A binder to this site on the aryl-sulfate sulfotransferase from Rhodobacterales had to cover hydrophobic helix surfaces while accommodating the charges around them. Leucines and a phenylalanine lay among glutamates and scattered basic residues, and burying such charges without partners is costly. Outcomes here reflect predictions about the interface rather than measured affinities, and the structures were computed too.

Target sequence: MRPRKRSLILNGHNTSVSLEDLFWEELKNIAKEEELSINQLVAKIDESRNFEKSGLATELREFVLKHHLKKK

Starting nanobody, numbered sequentially rather than by an antibody scheme: QLQLVESGGGLVQAGGSLRLSCTASGSIKYAGWFRQGPGKEREFVAYIGSDGGETYYADSVKGRFTISRDNAKNTLYLQMNSLKSEDTAVYYCAAFLSVGGRMHIVWGKGTRVTVSS

Modelled complex:
Amino acid sequence: MRPRKRSLILNGHNTSVSLEDLFWEELKNIAKEEELSINQLVAKIDESRNFEKSGLATELREFVLKHHLKKK
Amino acid sequence: QLQLVESGGGLVQAGGSLRLSCTASGSIKYAGWFRQGPGKEREFVAYIGSDGGETYYADSVKGRFTISRDNAKNTLYLQMNSLKSEDTAVYYCAAFLSVGGRMHIVWGKGTRVTVSS
């Protein structure tokens, strides 16, 4: 279950992120629930992340996990 | 039904070490540790992939905590070094499953860690 490269377009620029299928698929599901494209959701997460600390993949994993902690 | 049981919590002085264990009733692919301190929300601590190759840590524990696993024993570990009073929390083992294309989290009951000064 290794991370796989995922292509993205963020604010008009091509980029990529390496995520495990589990996290990538769940990120897509969250985007669908919020009526956003995957690119739109990732762009929002990228804009709000703490620049001191983390790469995009880490922020996306943390976003997915925090989303699930709030589910009740 | 997958069950997770944590052990190894206790009272330890600041600067000390503890090793937590989590034994699963079956094989687990994705796993991690979370914690909930007094009056705080449950927060992510560490994650490990199914083959042990991918590990990620919350910034607050990087360099001090190490996650590992023994797949033959269905056991997940958290080695906690250089403990601080801020690490006082109930620590929860978690397994992440894909069910119907969605992520689901199976939680253990937690083990208490108290770090005294």

Each mutant was made from the incumbent, the best design up to that point, and compared with it.

The first mutant combined Y30I and M103L. Binder Tyr30 had rested against target Met1, Glu20 and Leu22, and Met103 against target Leu22, Phe23, Glu26, Val64 and His68. The pair was predicted to improve binding and was carried forward. Ile30 added target Phe23, while Leu103 gave up Phe23 and Val64 but kept a backbone hydrogen bond to Glu26. Binder Phe96 also reached Phe23, and Tyr47 replaced Tyr56 in hydrogen bonding to target Arg61. The branched side chains may have let their neighbours settle better, though neither mutation was isolated.

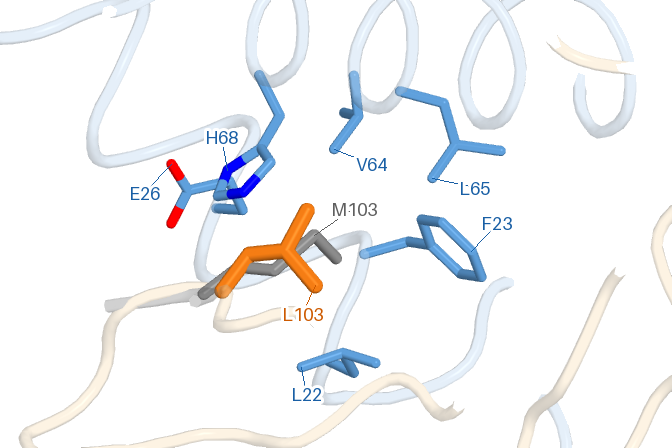
M103L, with the old side chain gray, the new one orange, and target residues including Leu22, Glu26 and His68 blue. These views use one predicted model apiece and draw its polar contacts as dashes; the discussion ignores those that don't recur across predictions.

Y56R and R102Q came next. Binder Tyr56 had touched target Thr58 and hydrogen bonded to Glu62, while Arg102 had formed salt bridges with target Glu26 and Glu33. This mutant was expected to be a far weaker binder. It could not be placed reliably on the target. Losing the salt bridges, or bringing a positive charge near target Arg61, could have been responsible.

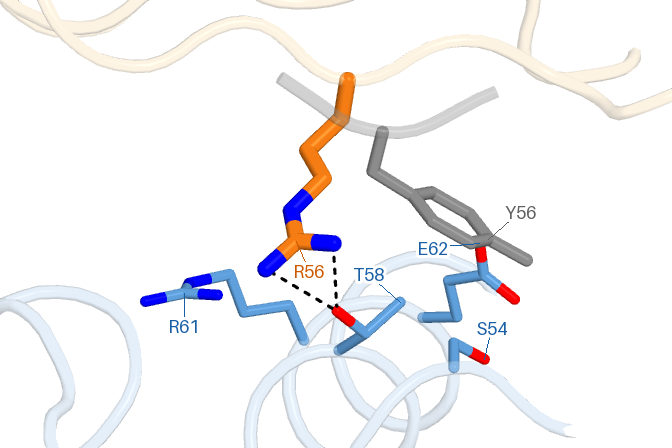
Y56R beside target Ser54, Thr58, Arg61 and Glu62.

Another mutant carried S98G, R102K and I105Q. Binder Ser98 had grazed target Leu22, Arg102 had paired with the two glutamates, and Ile105 had leaned on target His68. Together the mutations were expected to reduce affinity sharply, and no dependable binding arrangement emerged. Lysine retained the charge but lacked arginine's broad hydrogen-bonding group; a looser loop or a lost hydrophobic contact could equally have mattered.

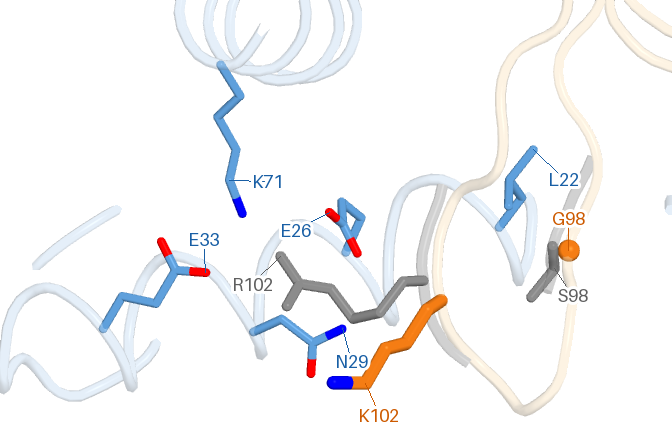
R102K and S98G near target Leu22, Glu26, Asn29 and Glu33.

I30H replaced the binder isoleucine lying against target Met1, Glu20, Leu22 and Phe23. It was predicted to impair binding. His30 kept all those partners except Phe23, which binder Phe96 also lost, and the hydrogen bond to target Arg61 passed from binder Tyr47 back to Tyr56. In this background, histidine apparently cost hydrophobic packing without reaching anything new.

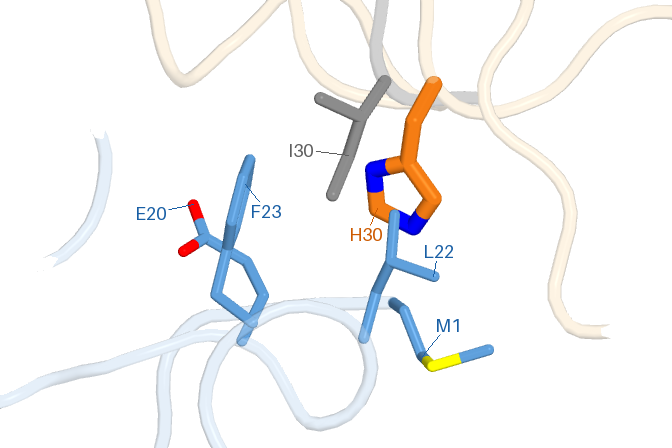
I30H among target Met1, Glu20, Leu22 and Phe23.

E54D shortened a binder glutamate that had only brushed target Pro3 and Arg61. Affinity was expected to stay about the same, and the incumbent remained. Asp54 sat near the like charge of target Glu20, but this peripheral position seemed to contribute little with either acid.

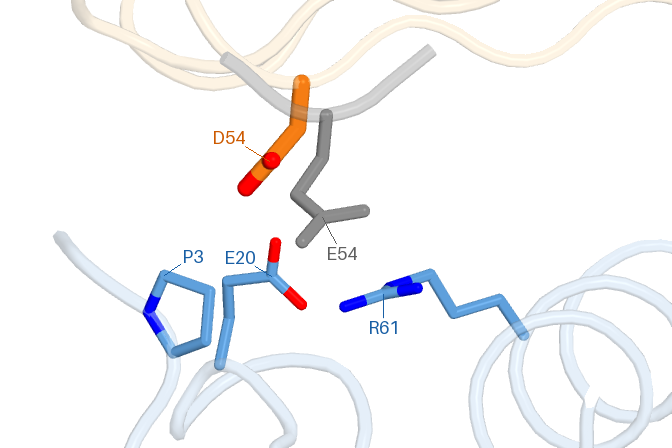
E54D near target Pro3, Glu20 and Arg61.

I30H and E54D were then combined, altering both the isoleucine beside target Phe23 and the glutamate near target Pro3. The result was expected to be a weaker binder. Asp54 lay against Pro3, but binder His30 and Phe96 missed Phe23, and Tyr47 lost its hold on target Arg61. The single mutants suggested that histidine accounted for the decline.

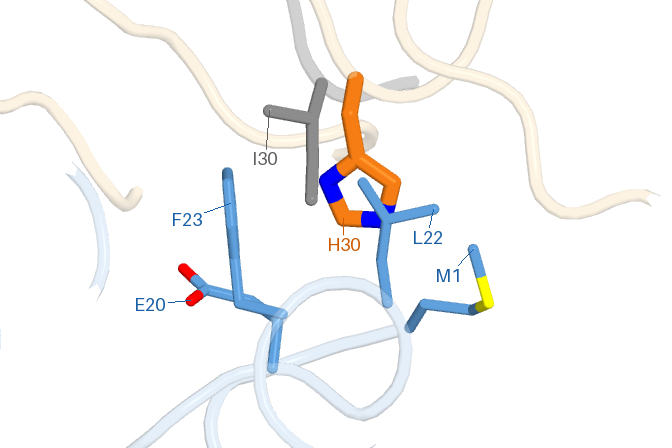
I30H in the double mutant, with target Met1, Glu20, Leu22 and Phe23.

Y47L, R102Y and L103F were made together. Binder Tyr47 had hydrogen bonded to target Glu20 and Arg61, Arg102 had bridged target Glu26 and Glu33, and Leu103 had contacted target Leu22, Glu26 and His68. The combination was predicted to impair binding. Leu47 kept only target Phe23, and Tyr102 only Asn29. Phe103 added target Phe23 and Val64, and binder Tyr56 picked up hydrogen bonds to Glu20 and Arg61, but these gains probably could not repay the lost polar interactions.

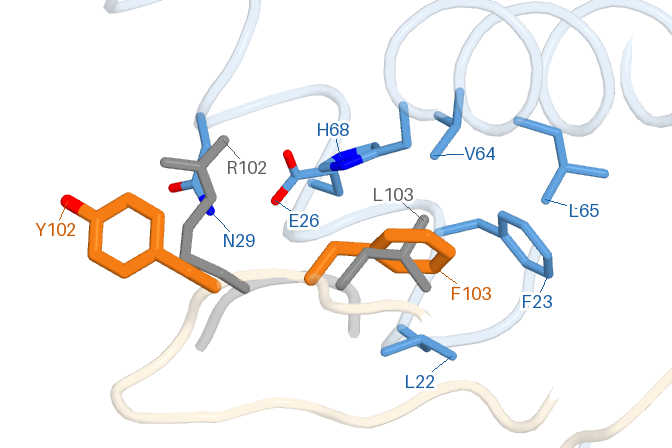
L103F and R102Y with target Phe23, Glu26, Asn29, Val64 and His68.

E54W and L103T changed the binder glutamate skirting target Pro3 and the leucine set against target Leu22, Glu26 and His68. They were expected to reduce affinity greatly. With no trustworthy complex to inspect, the cause stayed uncertain: threonine may have been too small and polar, or tryptophan too bulky.

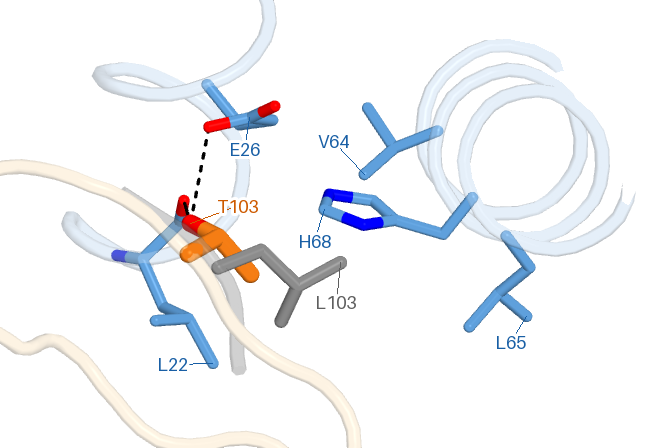
L103T among target Leu22, Glu26, Val64, Leu65 and His68.

The next mutant brought together Y56D, F96L and S98R. Binder Tyr56 had contacted target Thr58 and Glu62, Phe96 had covered target Leu22, Phe23 and Leu65, and Ser98 had scarcely reached Leu22. Expected to be a stronger binder, it became the incumbent. Asp56 hydrogen bonded to Thr58 and formed a salt bridge with target Arg61. Leu96 retained Phe23 and Leu65, and Arg98 lay along target Leu22 and Glu25. The new charge pair was a plausible contributor, although this mutant could not separate the three effects.

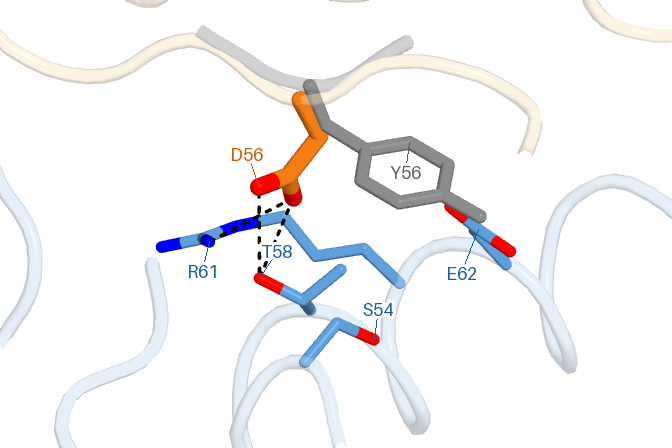
Y56D beside target Ser54, Thr58, Arg61 and Glu62.

I30H was tried on this incumbent, where binder Ile30 touched target Glu20 and Phe23. Here it was predicted to improve binding and was kept. His30 contacted target Met1, Glu20 and Leu22, although binder Tyr47 lost its hydrogen bond to target Arg61 and Leu96 lost Phe23. The reversal may have arisen because isoleucine no longer reached Met1 and Leu22, so histidine now had contacts to restore.

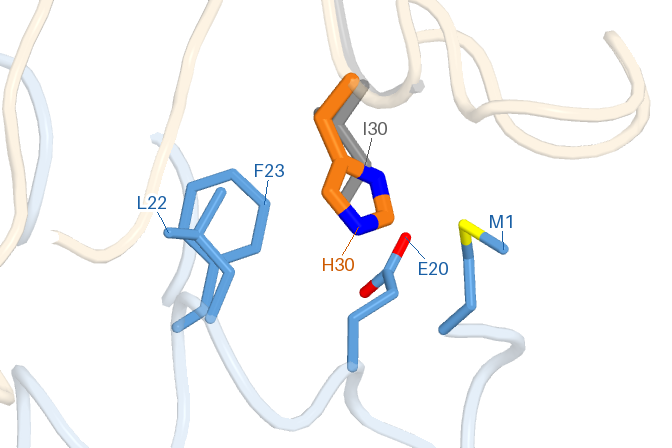
I30H with target Met1, Glu20, Leu22 and Phe23 around it.

D56Y, L96F and V99I followed. Binder Asp56 had engaged target Thr58 and Arg61, Leu96 had touched target Leu22 and Leu65, and Val99 had no consistent partner. These mutations were predicted to impair binding severely. Tyr56 hydrogen bonded to Arg61 but lost Thr58 and the salt bridge, while binder Phe44 slipped off target Glu62 and Tyr47 off Arg61. Phe96 kept the same partners and Ile99 found none, pointing tentatively to position 56.

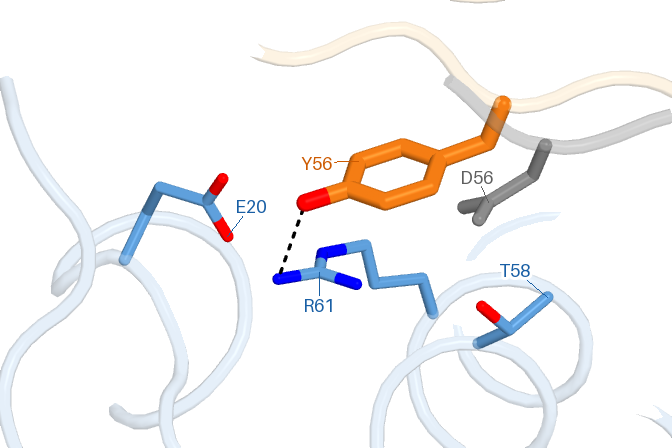
D56Y near target Glu20, Thr58 and Arg61.

Y47F was paired with L97K. Binder Tyr47 had hydrogen bonded to target Glu20 and rested on Phe23 and Arg61, while Leu97 had just skimmed target Leu22. The pair was expected to reduce affinity. Phe47 preserved the packing without the hydrogen bond, and Lys97 remained marginal. The missing hydroxyl was the likelier cause, though lysine's effect was not isolated.

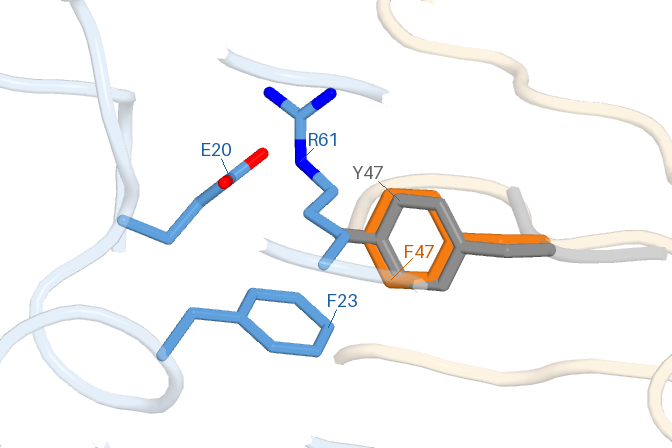
Y47F against target Glu20, Phe23 and Arg61.

K29I replaced a binder lysine that made no sustained contact with the target. The mutant was expected to be a much weaker binder, and its placement was unreliable. The interface contacts did not explain this result.

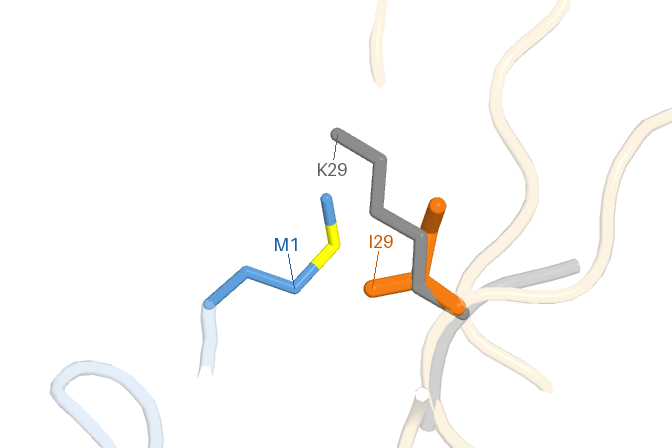
K29I laid onto the earlier design's pose, near target Met1.

D56Y alone exchanged the binder aspartate that bonded to target Thr58 and Arg61. It was expected to reduce affinity steeply. Tyr56 hydrogen bonded to target Glu20 and Arg61, but the Thr58 bond and Arg61 salt bridge disappeared, as did a salt bridge from binder Asp51 to target Arg2. This single mutation suggested that a short acid suited the position much better than a large neutral ring.

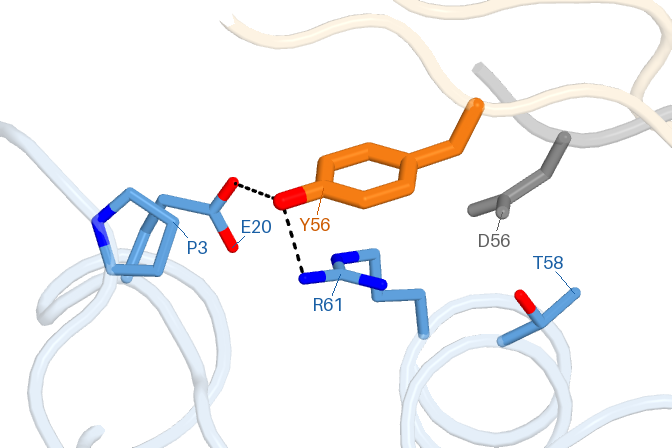
D56Y with target Pro3, Glu20, Thr58 and Arg61.

D56V, R102H and I105L altered the binder residues that had held, respectively, target Thr58 and Arg61, Glu26 and Glu33, and His68. The set was predicted to impair binding drastically. The nanobody shifted, leaving Val56 and His102 without stable partners and Leu105 only glancing off target Leu65. Binder His30 and Tyr47 lost contacts too. Removing salt bridges at two separate sites probably unseated it.

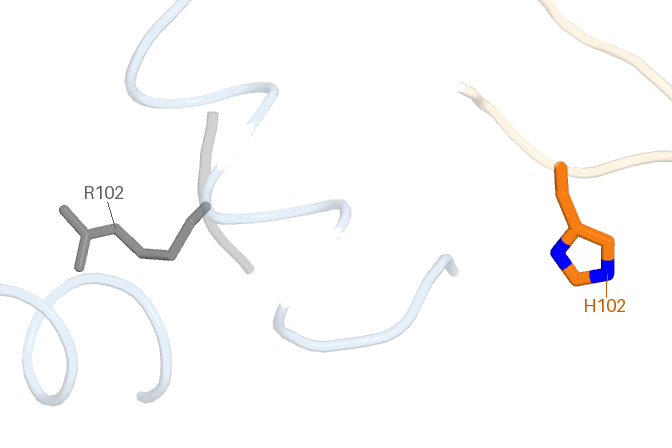
R102H with the old binder laid onto the new pose and no target residue close enough to draw.

S50V changed a binder serine at the fringe of target Met1. It was predicted to leave binding essentially unchanged and was not adopted. Val50 settled against Met1, but contact with a possibly mobile chain end seemed to be worth little.

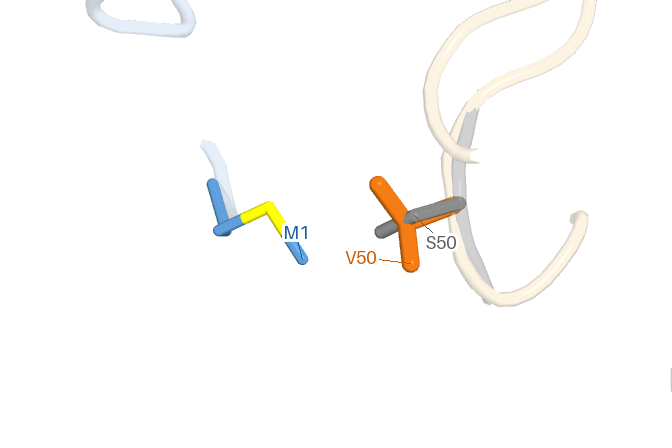
S50V beside target Met1.

The best design overall carried Y30H, Y56D, F96L, S98R and M103L. It was expected to be a far stronger binder than the starting nanobody, and its interface was modelled with confidence.

Final sequence: QLQLVESGGGLVQAGGSLRLSCTASGSIKHAGWFRQGPGKEREFVAYIGSDGGETDYADSVKGRFTISRDNAKNTLYLQMNSLKSEDTAVYYCAALLRVGGRLHIVWGKGTRVTVSS

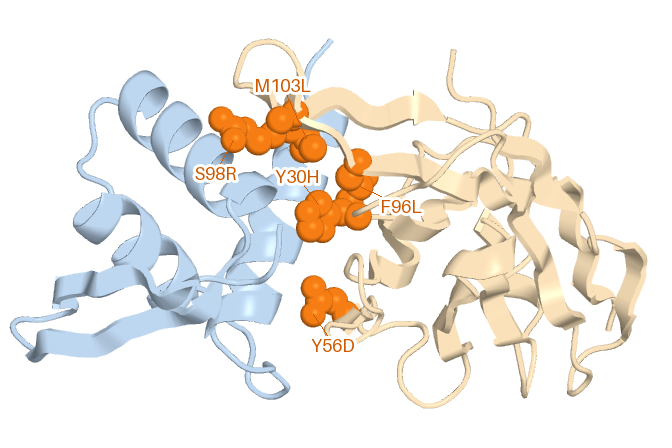
The final complex, with the target pale blue, the binder pale orange and side chains that differ from the start as orange spheres.

The predictions favored a hydrophobic centre flanked by matched charges. Binder Phe34, Phe44, Leu96, Leu103, Ile105 and Trp107 together covered target Leu22, Leu65, His68 and Leu69. Around them, the preferred binder residues were a short acid at 56 for target Thr58 and Arg61, arginine at 102 for target Glu26 and Glu33, and tyrosine at 47 for target Glu20 and Phe23. Of those three preferences, only Asp56 was supported by a single mutation. Histidine was favored over isoleucine at binder position 30 only once Asp56, Leu96 and Arg98 were present, while modest changes at 50 and 54 made little difference. The predictions argued against replacing binder Lys29 with isoleucine or giving up the salt bridge at 56 and, less directly, against replacing Arg102, removing the Tyr47 hydroxyl or putting a small polar residue at 103.